Q: The target is a glyoxalase from the Terrabacteria group: MKVAHLNHAVLYVRDLGRSVEFYKSILGLEEVTCMGDKMAFLKASGSENHHDLGLFALGSQAMTPSSGTLGLYHLAWEVKRIEDLVTAIDLLKEYGCFAGASDHGASKSVYGYDPDGNEFEIMWLVPRDTWGEMEHQTMVAPLNLAWEVEKYSF

The starting minibinder is: SELEELLEEIDALLDEVIARYNAYQREAAETGSAEAARGVREDEREMRRLLDLYPEVWFEIERRKRQ

Modelled complex:
């Protein structure tokens, strides 16, 4: 047996409406269904899935897991253009949830947290036909986004 | 309708189970109680059952509204 791909994720959140608006505003997800104040399904605009993200609300008394415990590290979301990372950084800083940026060579990444502390990555994949030596490289370096936009934007 | 009443019942049960789940999680974290830890597991299982059922009833109500 072989899986085809990762299909979707589901997150526990405290407040459904807050989290739905957060993911719509930050990631541009579309609302598939919002069922009362308990659960919602969202999807990326071009996705063929029924939903890419589920949100289940546990209310204001829900506990945040202790720092450093085992579990999900982050979810990564792909954007189509390097300029989308500029927009992502600006939005994350405006919302006060920007957590960092990294250059991985063949991909460029921006990190943030949702209102409940769930970490996410927004990443851009360098076009495969330009990888060359990057195909076999692993790196974590500071992201020079202005230089990357100049290099890959057309 | 009977389906709308069922949805309200599931919603009320979800509220109750979620509140108890949250209370058990806090108690287990604060005291290390084995009873509270059991409560977390039992209520999470019940919560997941209700979370599976709720959308089934929701979509059936919506489907009937379009007839």
């Amino acid at each position: 047996m072989k899986v085809a791909h990762l299909n979707h994720a589901v997150l526990y959140v405290r407040d459904l409406g807050r989290s739905v608006e957060f993911y719509k505003s930050i990631l541009g997800l579309e609302e598939v269904t919002c069922m009362g104040d308990k659960m919602a399904f969202l999807k990326a605009s071009g996705s063929e899935n029924h939903h890419d993200l589920g949100l289940f609300a546990l209310g204001s008394q829900a506990m945040t897991p202790s720092s450093g415990t085992l579990g999900l590290y982050h979810l990564a979301w792909e954007v189509k253009r390097i300029e989308d990372l500029v927009t992502a950084i600006d939005l994350l800083k405006e919302y006060g949830c920007f957590a960092g940026a990294s250059d991985h060579g063949a991909s460029k990444s921006v990190y943030g947290y949702d209102p409940d502390g769930n970490e996410f990555e927004i990443m851009w994949l360098v076009p495969r036909d330009t990888w060359g030596e990057m195909e076999h490289q692993t790196m974590v370096a500071p992201l020079n986004l202005a230089w990357e936009v100049e290099k890959y934007s057309f | 309708s009977e389906l709308e009443e069922l949805l309200e019942e599931i919603d009320a049960l979800l509220d109750e189970v979620i509140a108890r789940y949250n209370a058990y999680q806090r108690e287990a974290a604060e005291t290390g109680s084995a009873e509270a830890a059991r409560g977390v597991r039992e209520d999470e299982r019940e919560m997941r059952r209700l979370l599976d059922l709720y959308p089934e009833v929701w979509f059936e109500i919506e489907r009937r509204k379009r007839q």

A: All structures and outcomes here are computed predictions, with no experimental test behind them.

Q: The first round is Arg26→Trp. The binder's arginine touches target Met63 and hydrogen-bonds to the backbone of target Gln61. What happens?

A: The edit is computed to be favorable, so this design becomes the parent, the basis for further edits. Tryptophan keeps those contacts, though binder Ala29 loses touch with Met63. Its broad ring may cover the methionine better.

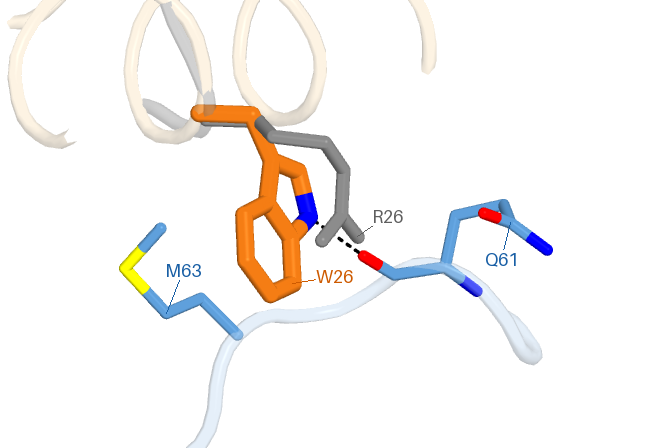
Arg26→Trp beside target Gln61 and Met63, with the old side chain gray, the new one orange and target residues blue. Here and below, any dashes link polar atoms that lie close in one sampled model; the text counts only contacts that most of the models share.

Q: Next come Leu7→Trp and Phe59→Tyr. The leucine has no lasting target contact, while the phenylalanine rests against target Thr33 and Phe41.

A: Together they are computed to be favorable, and both enter the parent. Trp7 reaches target Met35 and Gly36, while Tyr59 stays against Phe41 and hydrogen-bonds to target Thr33 and His50. Binder Leu14 and Tyr54 now meet target Lys38, and Tyr54 bonds to Met35's backbone. The added ring surface, the new hydroxyl or both could be responsible.

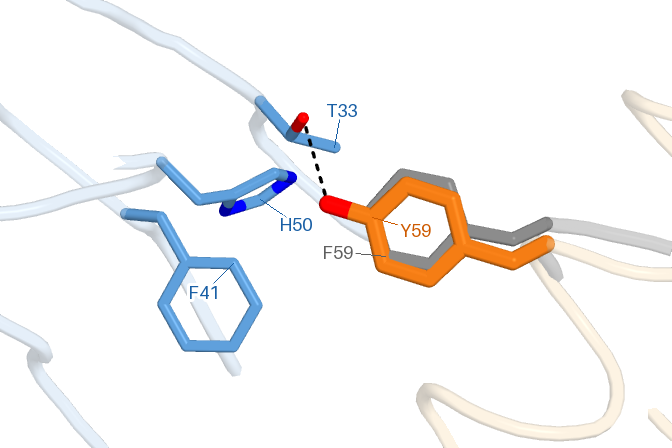
Phe59→Tyr with target Thr33, Phe41 and His50.

Q: What about Asn22→Glu with Tyr59→Trp? The asparagine hydrogen-bonds to target Leu58's backbone and touches Gln61; the tyrosine has the contacts just described.

A: This pair is computed to be unfavorable and is dropped. Glu22 lies against target Ala62, and Trp59 against target Thr33 and Met35, without the old hydrogen bonds. Binder Ile18 also loses target Lys38, and binder Met47 loses Leu58. The missing bonds may matter, but the edits' effects cannot be separated.

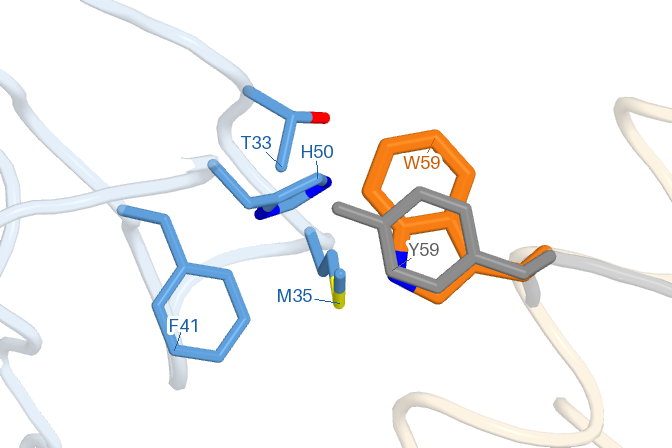
Tyr59→Trp with target Thr33, Met35, Phe41 and His50.

Q: And Asn22→His alone, replacing that same partner of target Leu58 and Gln61?

A: It is computed to be unfavorable, so asparagine stays. Histidine preserves the backbone bond and the Gln61 contact and adds target Ala62, so the contacts do not explain the result.

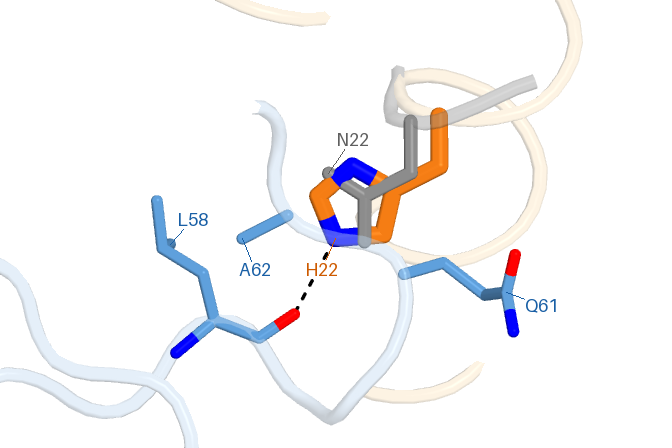
Asn22→His near target Leu58, Gln61 and Ala62.

Q: Binder Leu51 sits against target Met39 and Phe56. How does Leu51→Met fare?

A: The computed effect is neutral, and the parent stands. Methionine keeps those neighbors and also reaches target Tyr12. One flexible, oily side chain seems to substitute for another.

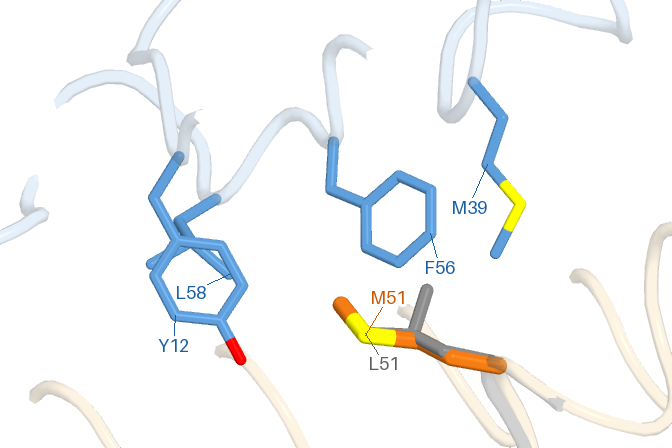
Leu51→Met among target Tyr12, Met39, Phe56 and Leu58.

Q: Binder Ile18 leans on target Lys38 and Leu58. What does Ile18→Lys do?

A: It is computed to be strongly unfavorable and is discarded. The new lysine retains only Leu58. It probably brings a positive charge too near Lys38, whose hydrocarbon stem suits a nonpolar neighbor.

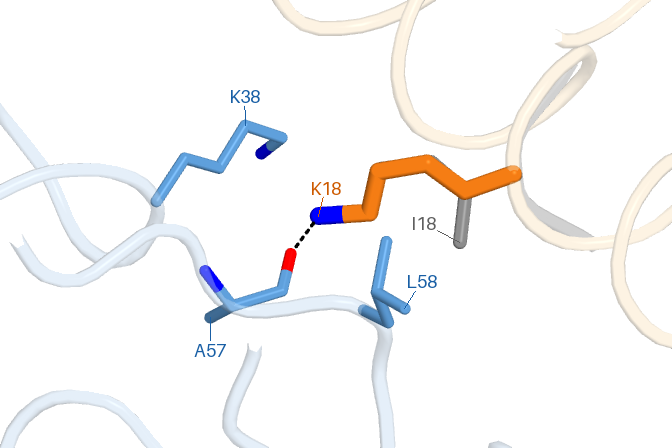
Ile18→Lys with target Lys38, Ala57 and Leu58.

Q: The next round pairs Asn22→Leu with Tyr59→Lys. The old residues bond to target Leu58's backbone and to target Thr33 and His50, respectively.

A: The combination is computed to be unfavorable, and neither edit is kept. Leu22 touches target Gln61 and Ala62, but its side chain cannot hydrogen-bond, and Lys59 finds no stable partner. Either loss could account for the result.

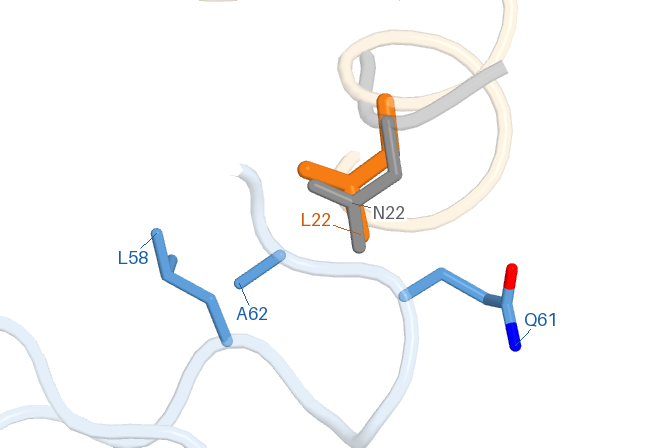
Asn22→Leu beside target Leu58, Gln61 and Ala62.

Q: What of Leu51→Gln, where leucine meets target Met39 and Phe56?

A: It is computed to make little difference, so leucine remains. Glutamine keeps Met39, gives up Phe56 and hydrogen-bonds to target Tyr12. The new bond may offset the lost packing.

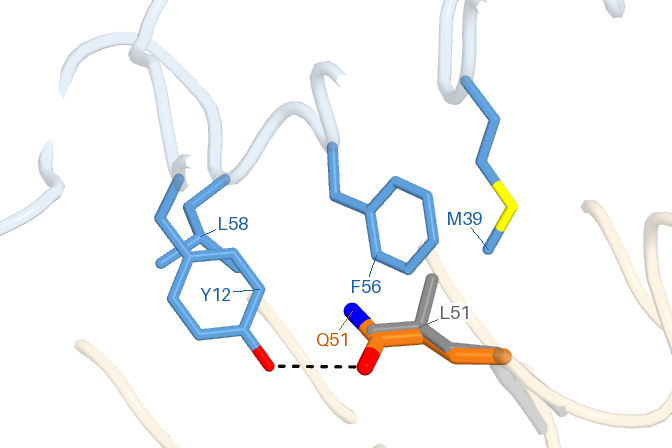
Leu51→Gln among target Tyr12, Met39, Phe56 and Leu58.

Q: Now Leu14→Asn with Arg48→Lys. The leucine lies along target Lys38, and the arginine only grazes target Tyr12.

A: These edits are computed to be strongly unfavorable and are left behind. Lys48 still grazes Tyr12, but Asn14 has no lasting contact, and binder Tyr54 loses its bond to target Met35. That suggests lost nonpolar packing at position 14, though this round does not isolate it.

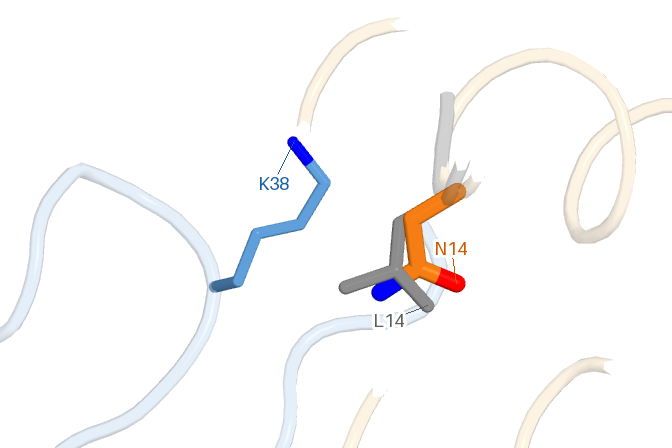
Leu14→Asn next to target Lys38.

Q: Binder Tyr54 bonds to target Met35's backbone and nestles among target Met35, Lys38 and Met39. What follows from Tyr54→Gln?

A: The edit is computed to be unfavorable, and tyrosine stays. Glutamine merely brushes Lys38, and binder Tyr59 loses its bond to target Thr33. The ring likely supplies both packing surface and the reach to the backbone.

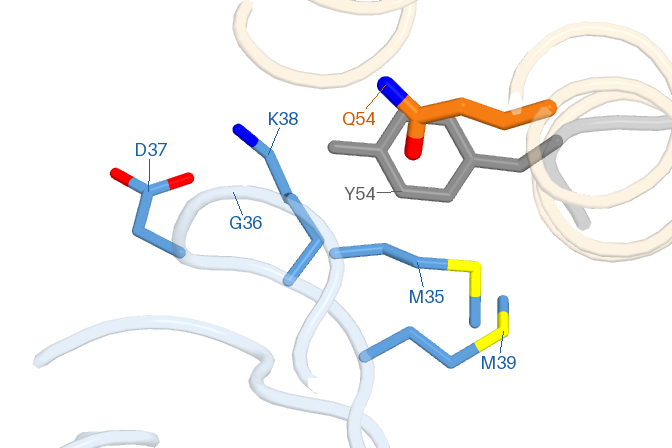
Tyr54→Gln with the target stretch from Met35 to Met39.

Q: How about Ile10→Leu with Pro55→Leu? The isoleucine makes no persistent target contact; the proline touches target Met35 and Met39.

A: The pair is computed to be neutral, leaving the parent unchanged. Each leucine mirrors its predecessor's contacts. Binder Ile18 gains target Phe56, and binder Glu44 and Met47 gain target Tyr12. However, binder Tyr54 loses its backbone bond and Met39, and binder Tyr59 its bond to target Thr33. Gains and losses may cancel.

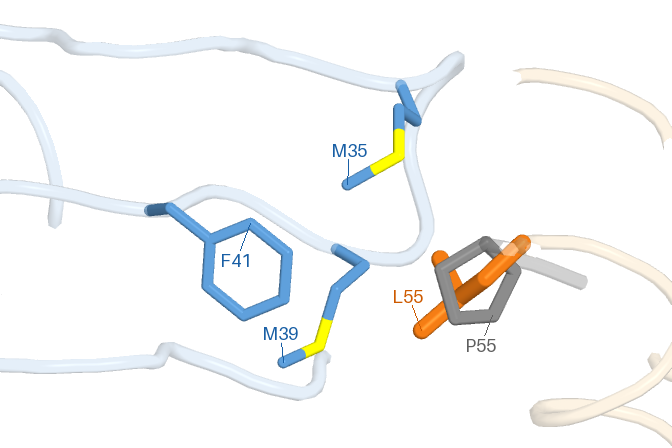
Pro55→Leu with target Met35, Met39 and Phe41.

Q: Binder Asp15 forms a salt bridge with target Lys38. What does Asp15→Glu bring?

A: No real change is computed, so aspartate is retained. Glutamate keeps the bridge and also rests against the lysine, suggesting that charge matters more here than length.

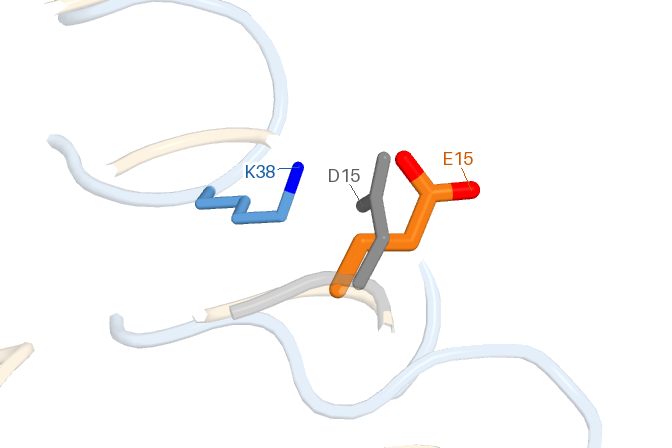
Asp15→Glu next to target Lys38.

Q: And Leu14→Lys, at the leucine lying along target Lys38?

A: This one is computed to be strongly unfavorable and is set aside. Lys14 touches Lys38 and target Phe56. Binder Ile18 and Met47 also gain Phe56, while target Leu58 trades binder Met47 for binder Tyr21. Partly burying a positive charge beside another probably outweighs the added contact.

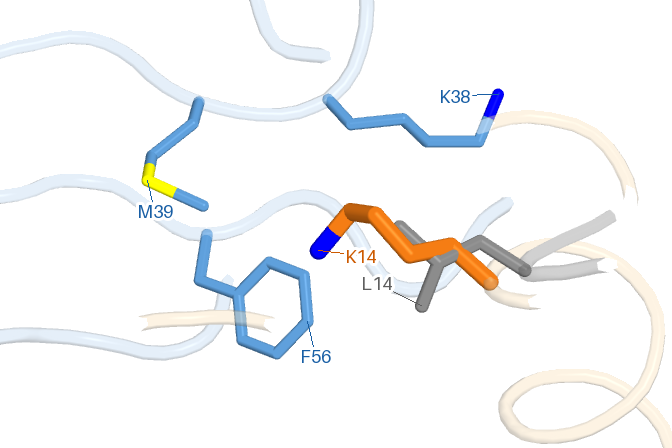
Leu14→Lys with target Lys38, Met39 and Phe56.

Q: What happens with Pro55→Ile, where proline touches target Met35 and Met39?

A: Computed to be favorable, it joins the parent. Isoleucine keeps the methionines and reaches target Phe41. Binder Ile18, Glu44 and Met47 make the same gains as in the Pro55→Leu round, and binder Tyr54 again loses Met39, but the binder tyrosines keep their hydrogen bonds. The branched shape may fit this oily patch better. Removing proline could also steady the helix, though leucine would do that too.

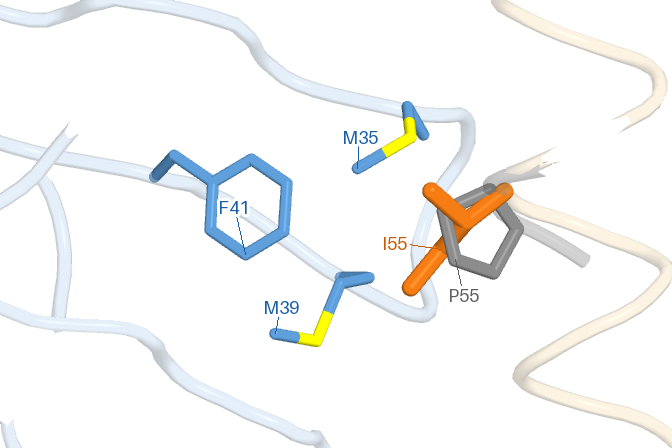
Pro55→Ile with target Met35, Met39 and Phe41.

Q: Next are Leu14→Val and Glu44→Asp. The leucine contacts target Lys38, and the glutamate hydrogen-bonds to target Tyr12.

A: The round is computed to be unfavorable, so the parent holds. These contacts persist and offer no explanation. Either shorter side chain might fit less snugly.

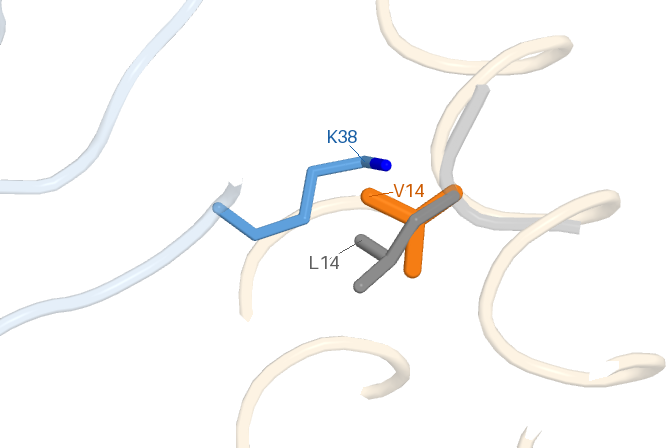
Leu14→Val next to target Lys38.

Q: What about Trp7→Ile with Tyr54→His? The tryptophan covers target Met35 and Gly36; the tyrosine touches target Met35 and Lys38 and bonds to Met35's backbone.

A: Together they are computed to be strongly unfavorable, and neither is adopted. Ile7 falls out of steady contact, and His54 only skims Met35. Binder Ile55 loses target Met39 and Phe41, and binder Arg48 loses a hydrogen bond to target Tyr12. Shrinking both large aromatics likely uncovers the Met35 region, though each edit's share is unknown.

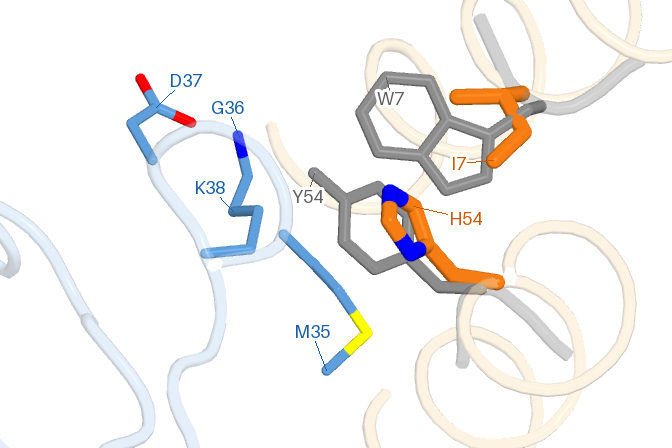
Tyr54→His and Trp7→Ile with target Met35, Gly36, Asp37 and Lys38.

Q: Binder Ile55 sits against target Met35, Met39 and Phe41. How does Ile55→Arg fare?

A: Arginine is computed to be unfavorable, so isoleucine stays. It touches the same residues, but binder Tyr59 loses its bond to target His50. A charged group probably suits this nonpolar patch poorly and may disturb the tyrosine.

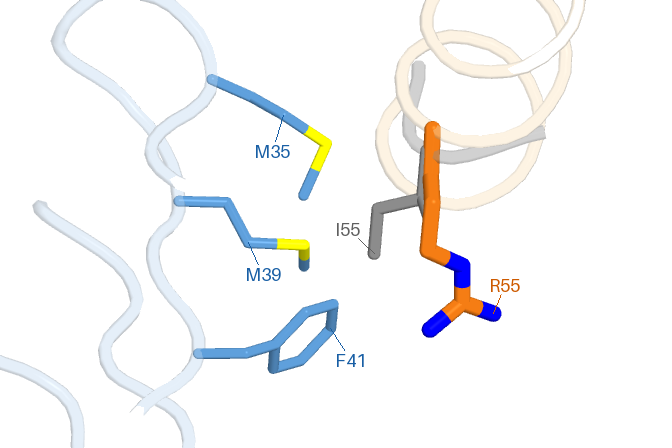
Ile55→Arg with target Met35, Met39 and Phe41.

Q: Which design is best overall?

A: The one carrying Leu7→Trp, Arg26→Trp, Pro55→Ile and Phe59→Tyr. It is computed to be far more favorable than the start, with a confidently predicted interface: SELEELWEEIDALLDEVIARYNAYQWEAAETGSAEAARGVREDEREMRRLLDLYIEVWYEIERRKRQ

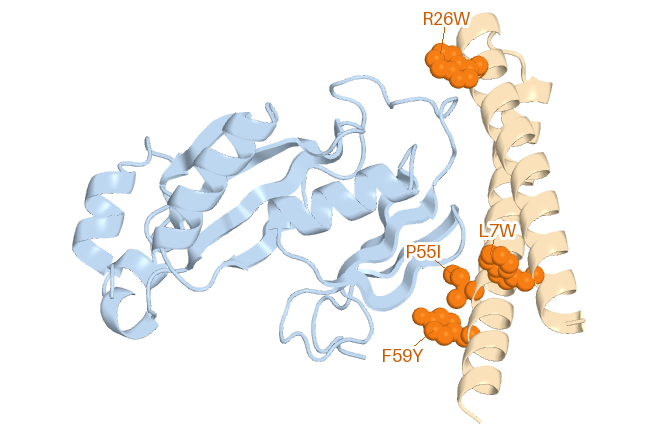
The whole final complex, with the target pale blue, the binder pale orange and side chains that differ from the start as orange spheres.

Q: What does this target want from a binder?

A: The predictions favor nonpolar cover over target Met35, Met39 and Phe41, with large aromatics at binder positions 7 and 54 and isoleucine at 55. Binder Tyr54 and Tyr59 combine packing with hydrogen bonds, to target Met35's backbone and to target Thr33 and His50. Around target Lys38, the preferred arrangement is binder Leu14 and Ile18 along the stem, with acids at binder 11 and 15 pairing with the charge. Along the target loop from Leu58 to Met63, binder Asn22 and Trp26 fare best. Binder position 51 is tolerant, accepting methionine or glutamine.

The predictions argue against positive charge at binder 14, 18 or 55, against smaller residues at 54, and against replacing Asn22. Extra contacts alone do not ensure better predicted binding; the chemistry has to suit the surface.